How does a binder grip a mostly helical surface where greasy methionine, isoleucine and phenylalanine side chains lie among acidic ones? It has to cover the nonpolar patches without stranding charged groups away from water or a polar partner. That is the problem this site on large ribosomal subunit protein uL22 poses for a nanobody.

The target sequence: METKAKLKYARISPRKVRRVTDVIKGKKAGDAMINLEFLPHRGSKIVAKILKSAMANAEQKKVADPESMKVSGVFVDQGPTMKRMKPRAMGRADTIRKRSSHITVILEE

The starting nanobody: QVQLVESGGGVVQTGDSLMLSCTVSGHPFSAYYMGWFRQTPRKQREFVAAIAVFLEREIYGNSVKGRFTVSRDNAKNMVYLRMNSLKPEDTAVYFCAVGSRVSGYALRPEDVLYWGQGTQVTVSS

Co-folded model of the target and the binder:
Amino acid sequence: METKAKLKYARISPRKVRRVTDVIKGKKAGDAMINLEFLPHRGSKIVAKILKSAMANAEQKKVADPESMKVSGVFVDQGPTMKRMKPRAMGRADTIRKRSSHITVILEE
Amino acid sequence: QVQLVESGGGVVQTGDSLMLSCTVSGHPFSAYYMGWFRQTPRKQREFVAAIAVFLEREIYGNSVKGRFTVSRDNAKNMVYLRMNSLKPEDTAVYFCAVGSRVSGYALRPEDVLYWGQGTQVTVSS
């Protein structure tokens, strides 16, 4: 049995997400959730929501014990980069780049 | 170090309600379920109820389904058992338990990682 959850357009760069996702691959889903609780990165809350969604999807498919499933895959893909302009005096503008990520978490029994 | 401390036991009459609570300290890995067992003399511990920590799924033993409610306070790391419509047959020592998995519709004693000391509940006629 395999289940997954995906979040597209997460407002966080792929590099920042990967620092979190490398910690959880290969762990039991429940232990991964505990680890994410204690990581001091903004990305840990984002990844925890996705992992919880994958566990809930497993429950909907009648997996009796989603917490014991293995985090078998974690994929982080680059999403769109948004350009935002900050107005400056005399018609100048600064460009700010807001990167995004597509994040997939896969659980297996 | 993980410690489980129960409170709320006592003597009540048939038909009464009672609420047990358990404080769980520490951060044990593989501790995915919190719940309750009970034991009478000369019998094995019987599963009463449990709650999944992350998905909050509630699991009940057949003898208490519909009468008891398990719940959890995430912020305080506490688990509760509200017991309604108590019967003399509910008289037992009630143990808080933290476990790693469920098998079908119950947490098994062999999958319990930590036990509390137990609290006595006595239901008189």

All structures and effects on binding here are computed predictions, not laboratory measurements. Numbering runs sequentially along each chain, not by an antibody scheme. Swaps are always in the binder, and each candidate is built on and compared with the current lead, initially the starting nanobody.

In CDR1, P28 grazes target I34, while Y32 rests against target G30, D31 and E67 and hydrogen-bonds to D31. Do P28T and Y32R make the binder stick better? No, predicted binding is far worse, with no reliable pose. Losing the tyrosine ring is the likelier cause, though the swaps are not separated.

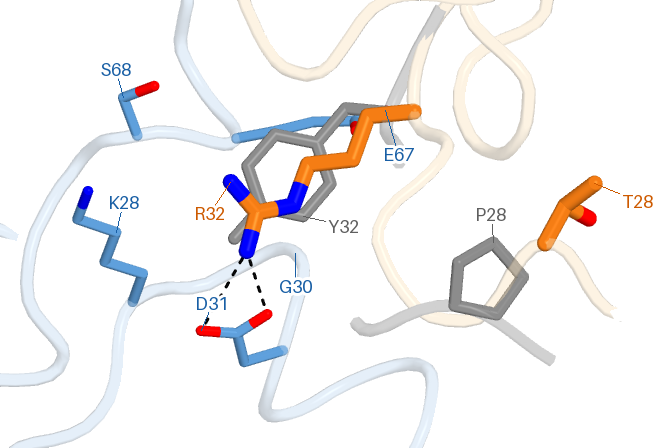
Y32R and P28T near target G30, D31 and E67, with old side chains gray, new ones orange and target residues blue. In every panel, a dashed line is a polar contact in that particular model; the description keeps to bonds found in a majority of the models.

H27 in CDR1 leans on target F38, while G104 and A106 in CDR3 make no lasting contact. Is a candidate with H27K, G104D and A106G tighter or looser? Tighter, by prediction, and it becomes the current lead. K27 still meets target F38, and the CDR3 pair stays unengaged. Lysine may suit the acidic surroundings, but the contacts neither explain the gain nor single out a swap.

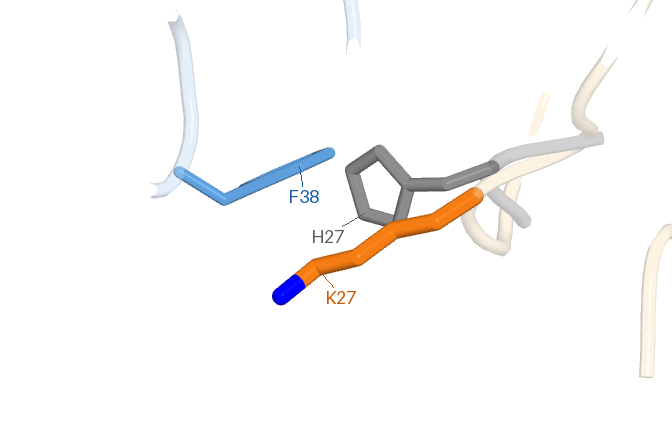
H27K beside target F38.

Next to Y32 and its bond to target D31, binder Y33 hydrogen-bonds to target D65 and E67. Where does Y32S with Y33R stand? Far behind the current lead in predicted binding. No dependable complex emerges, which suggests that offering arginine to the acids cannot make up for removing both rings.

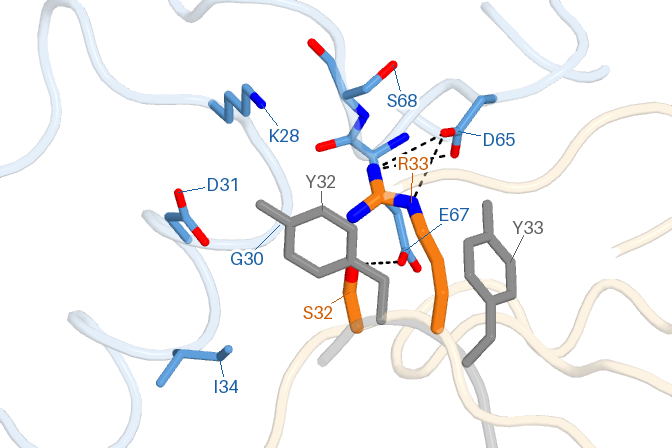
Y32S and Y33R near target D31, D65 and E67.

What is the call on Y33Q alone, replacing the tyrosine that lies against target D65 and E67: keep, cut or indifferent? Cut; modelled binding worsens sharply, and the binder's placement becomes uncertain. Glutamine can also form hydrogen bonds, so the ring's shape or reach probably matters.

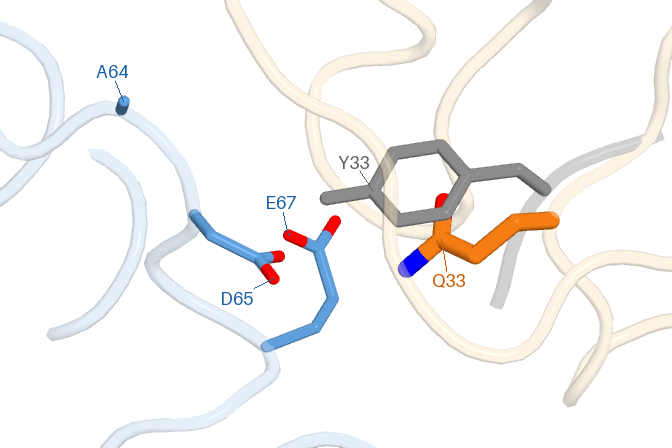
Y33Q laid onto the earlier pose, with target A64, D65 and E67.

Y32 covers target G30, D31 and E67, while S100 in CDR3 only brushes target D65 and S68. Are Y32E and S100A tolerated? No, a large loss of affinity is predicted, with no convincing pose. Glutamate would put a negative charge between target acids, a plausible penalty, although S100A may contribute.

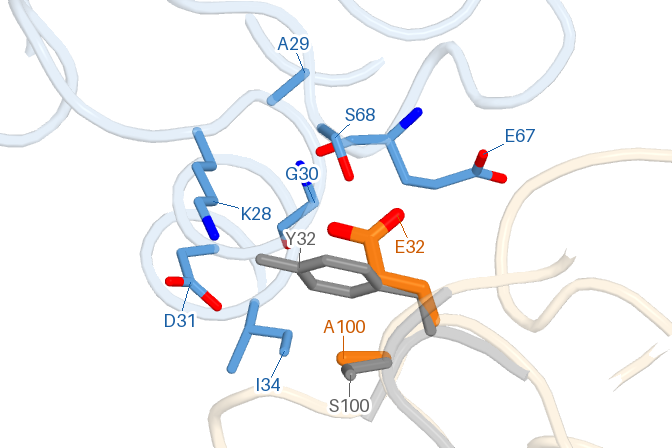
Y32E and S100A laid onto the earlier pose, near target D31, E67 and S68.

In CDR2, F54 sits on target G30, M33 and I34, with a backbone hydrogen bond to target K52, and L55 contacts target M55, A56, E59 and P66. Is the binder improved by F54L and L55Y, plus S100R at the fringe? It appears not; computed binding falls steeply. The candidate has no trustworthy pose, perhaps because two neighboring hydrophobic contacts are reshaped at once.

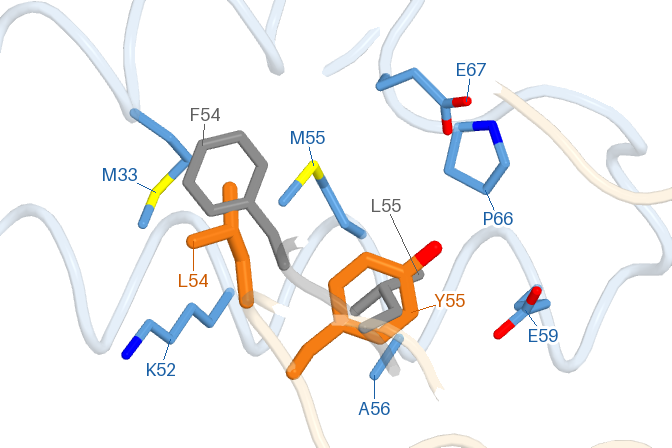
F54L and L55Y near target M33, M55, A56 and P66.

Does F54N by itself, taking the ring off target G30, M33 and I34, strengthen the grip? No, binding is expected to be much weaker, and no clear docking position remains. A small polar amide is presumably a poor cover for this greasy patch.

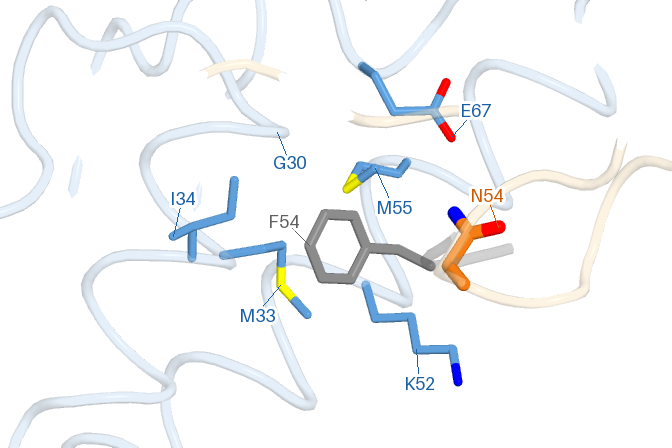
F54N laid onto the earlier pose, with target G30, M33, I34 and M55.

V102 in CDR3 skims target A64 and D65. Is the binder tighter or looser when V102S accompanies Y32R, which removes the tyrosine bonded to target D31? Far looser in the prediction, without a credible pose. Every candidate replacing Y32 has fared badly, which implicates the tyrosine, though it is never swapped alone.

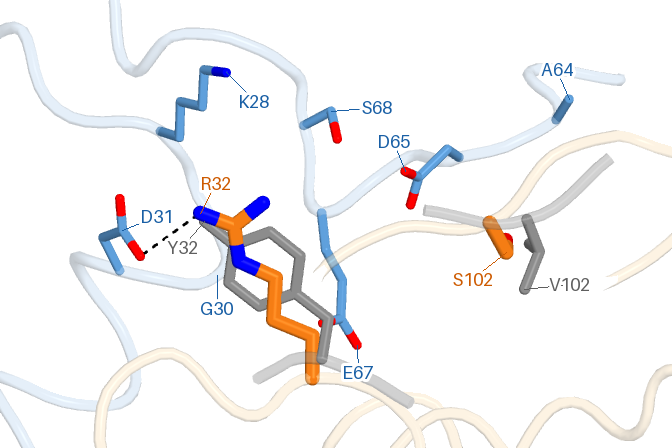
Y32R and V102S near target D31, A64, D65 and E67.

S30 in CDR1 makes a backbone hydrogen bond to target D31, Y33 meets target D65 and E67, and F54 covers target M33 and I34. Where do S30I, Y33R and F54L leave the candidate? Far behind the current lead, as modelled. It cannot be placed with confidence, which fits the earlier losses from replacing either ring and says little about S30I.

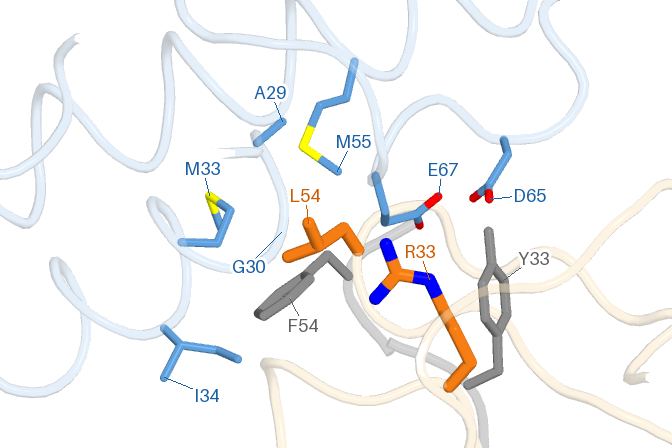
F54L and Y33R laid onto the earlier pose, near target M33, I34, D65 and E67.

R57 in CDR2 forms salt bridges with target E59 and E67 and hydrogen-bonds to the backbone of target A64. Keep or cut R57I, combined with S30Y beside target D31 and V102Y near target D65? Cut; predicted binding is much worse, and the pose is unresolved. Lost charge pairing could be responsible, as could crowding by the new tyrosines.

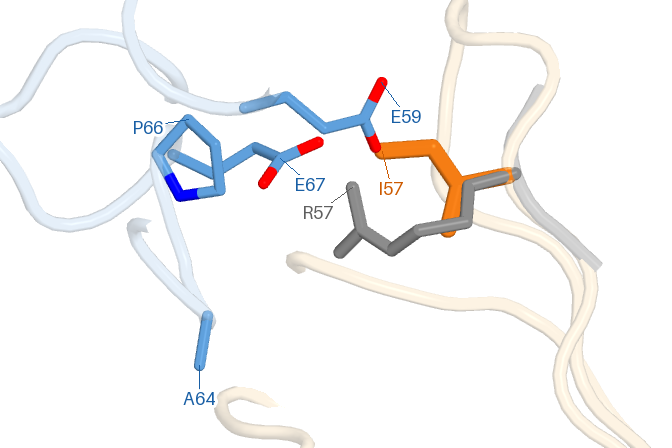
R57I laid onto the earlier pose, with target E59, A64 and E67.

F29 in CDR1 presses against target D31, I34 and N35, beside the backbone bond from S30 to target D31. Are F29L and S30G tolerated? Yes, and predicted affinity even improves, so both join the current lead. L29 keeps target D31 and I34 but leaves N35, and binder G30 retains the backbone bond. K27 gains a salt bridge to target E37, and Y32 reaches target I34. The smaller residues may together let the loop settle closer.

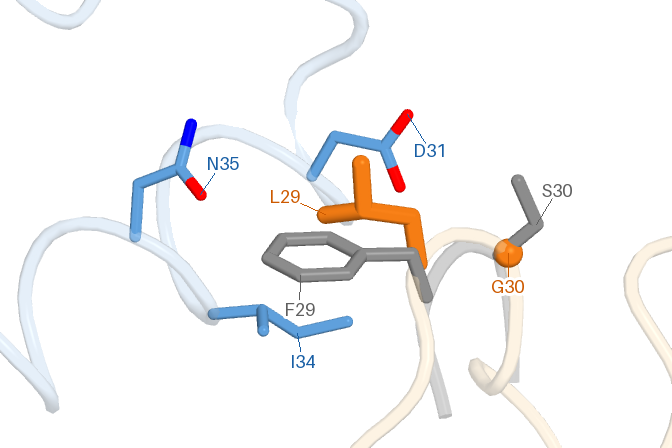
F29L and S30G beside target D31, I34 and N35.

P28 makes only glancing contact with target I34. Is the binder improved by P28I? It appears so in the prediction, and the swap is carried forward. I28 itself still hardly meets the target, but K27 now lies against target I34 and N35 and hydrogen-bonds to N35. K27 gives up its salt bridge, and Y33 its bond to target D65. The benefit may be indirect, with the loop rearranging once proline no longer constrains it.

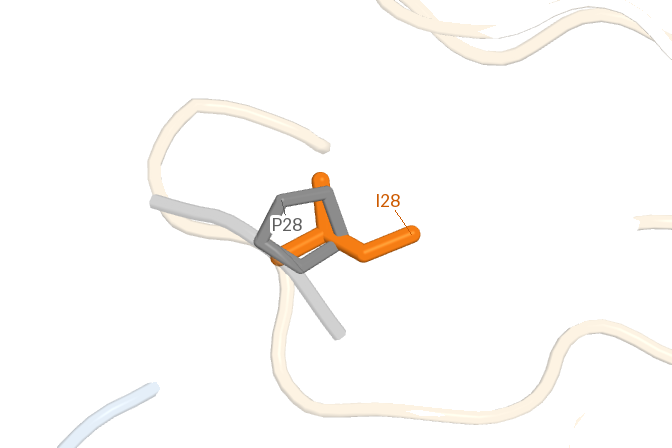
P28I, with no target residue close enough to draw.

K27 now touches target I34, N35 and F38, while A31 in CDR1 and A52 in CDR2 just brush target I34 and E67, respectively. Do K27H, A31V and A52S help the binder stick? No, they make computed binding far worse. H27 holds no steady contact, and V31 and S52 remain marginal. Y32 loses target I34 and F54 loses target M55, although Y32 picks up target K28 and Y33 regains target D65. Losing the lysine's contacts may be costly, but the bulkier replacements for alanine could also shift the loops.

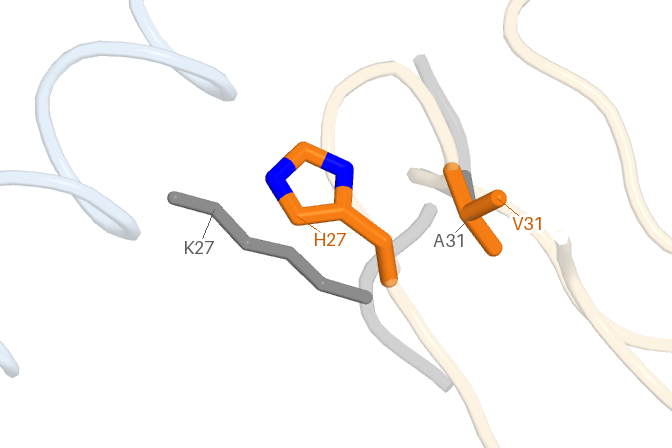
K27H and A31V, with the old binder laid onto the new pose and no target residue close enough to draw.

I28 grazes target I34, and L29 rests on target D31 and I34. Is a candidate with I28S and L29F tighter or looser? Looser, the prediction says. F29 recovers target N35, and Y33 bonds to target D65 and E67, but K27 loses target I34 and N35. The ring may compete with the lysine for room, or serine may change the loop's shape.

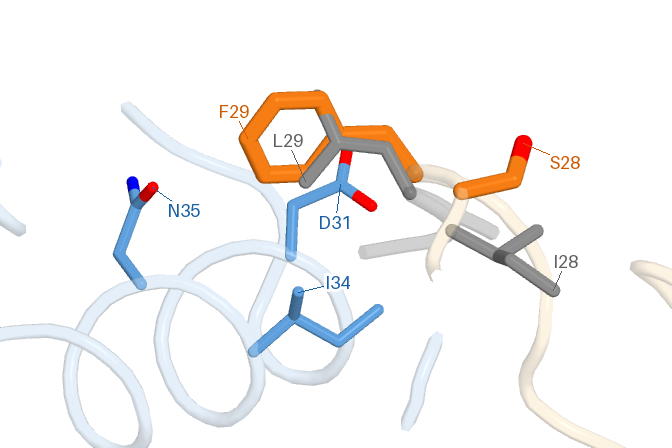
L29F and I28S near target D31, I34 and N35.

L55 nestles against target M55, A56 and P66. Where does L55F stand? Behind the current lead in expected binding. The ring keeps target M55 and P66 but trades A56 for E59 and E67. It probably fits less neatly than leucine and pushes nonpolar bulk against charged groups.

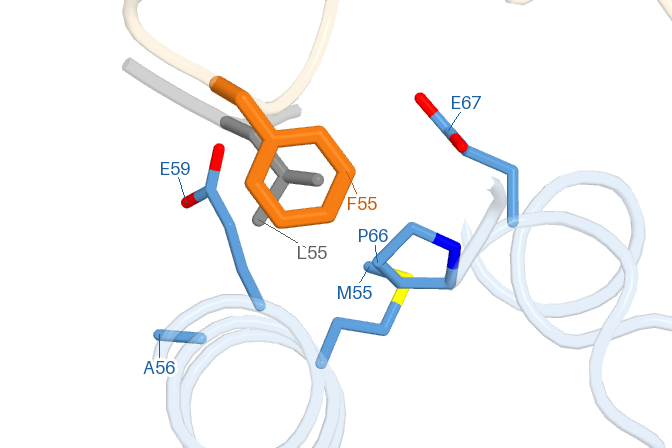
L55F among target M55, A56, E59, P66 and E67.

E56 in CDR2 scarcely reaches target E59, while nearby E58 and CDR3's S103 have no regular partner. What is the call on E56G, E58T and S103T? Indifferent; predicted binding is about flat, and the current lead stays. None of the new residues holds a target contact. Y33 bonds to target E67, F54 makes a backbone bond to target K52 and L55 touches target E59, so added contacts need not mean a gain.

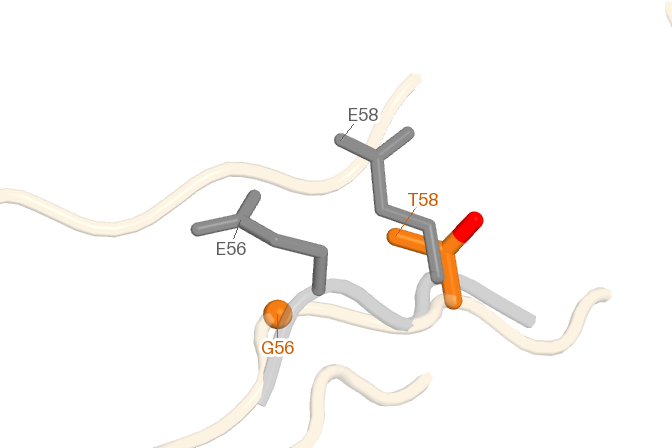
E56G and E58T, with no target residue close enough to draw.

Which design comes out best overall? The one carrying H27K, P28I, F29L, S30G, G104D and A106G, which has a confidently modelled interface and is predicted to bind far better than the start.

Its sequence: QVQLVESGGGVVQTGDSLMLSCTVSGKILGAYYMGWFRQTPRKQREFVAAIAVFLEREIYGNSVKGRFTVSRDNAKNMVYLRMNSLKPEDTAVYFCAVGSRVSDYGLRPEDVLYWGQGTQVTVSS

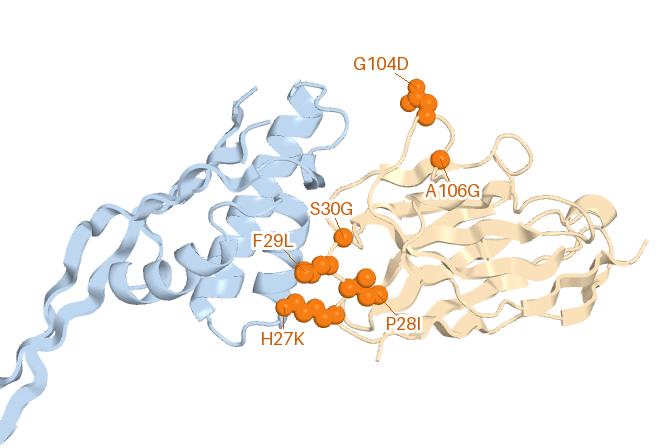
The whole final complex, with the target pale blue, the binder pale orange and side chains that differ from the start as orange spheres.

What does this target want from a binder? The predictions favor aromatic rings at the core: Y32 over target G30, I34 and E67, hydrogen-bonded to target D31, and F54 on target M33, I34 and M55. They also favor keeping Y33, although its bonds to the target's acids come and go. At binder position 55, leucine suits target M55, A56 and P66 better than phenylalanine does.

In CDR1, they favor a long, flexible K27 reaching target I34, N35 and F38, isoleucine over proline at 28, and the compact pair L29 and G30 against target D31. Of these, only P28I is tested alone. Retaining the positive R57 looks prudent, on weaker evidence. The predictions discourage replacing the rings at binder positions 32, 33 and 54, even with a charge that seems to complement this acidic surface.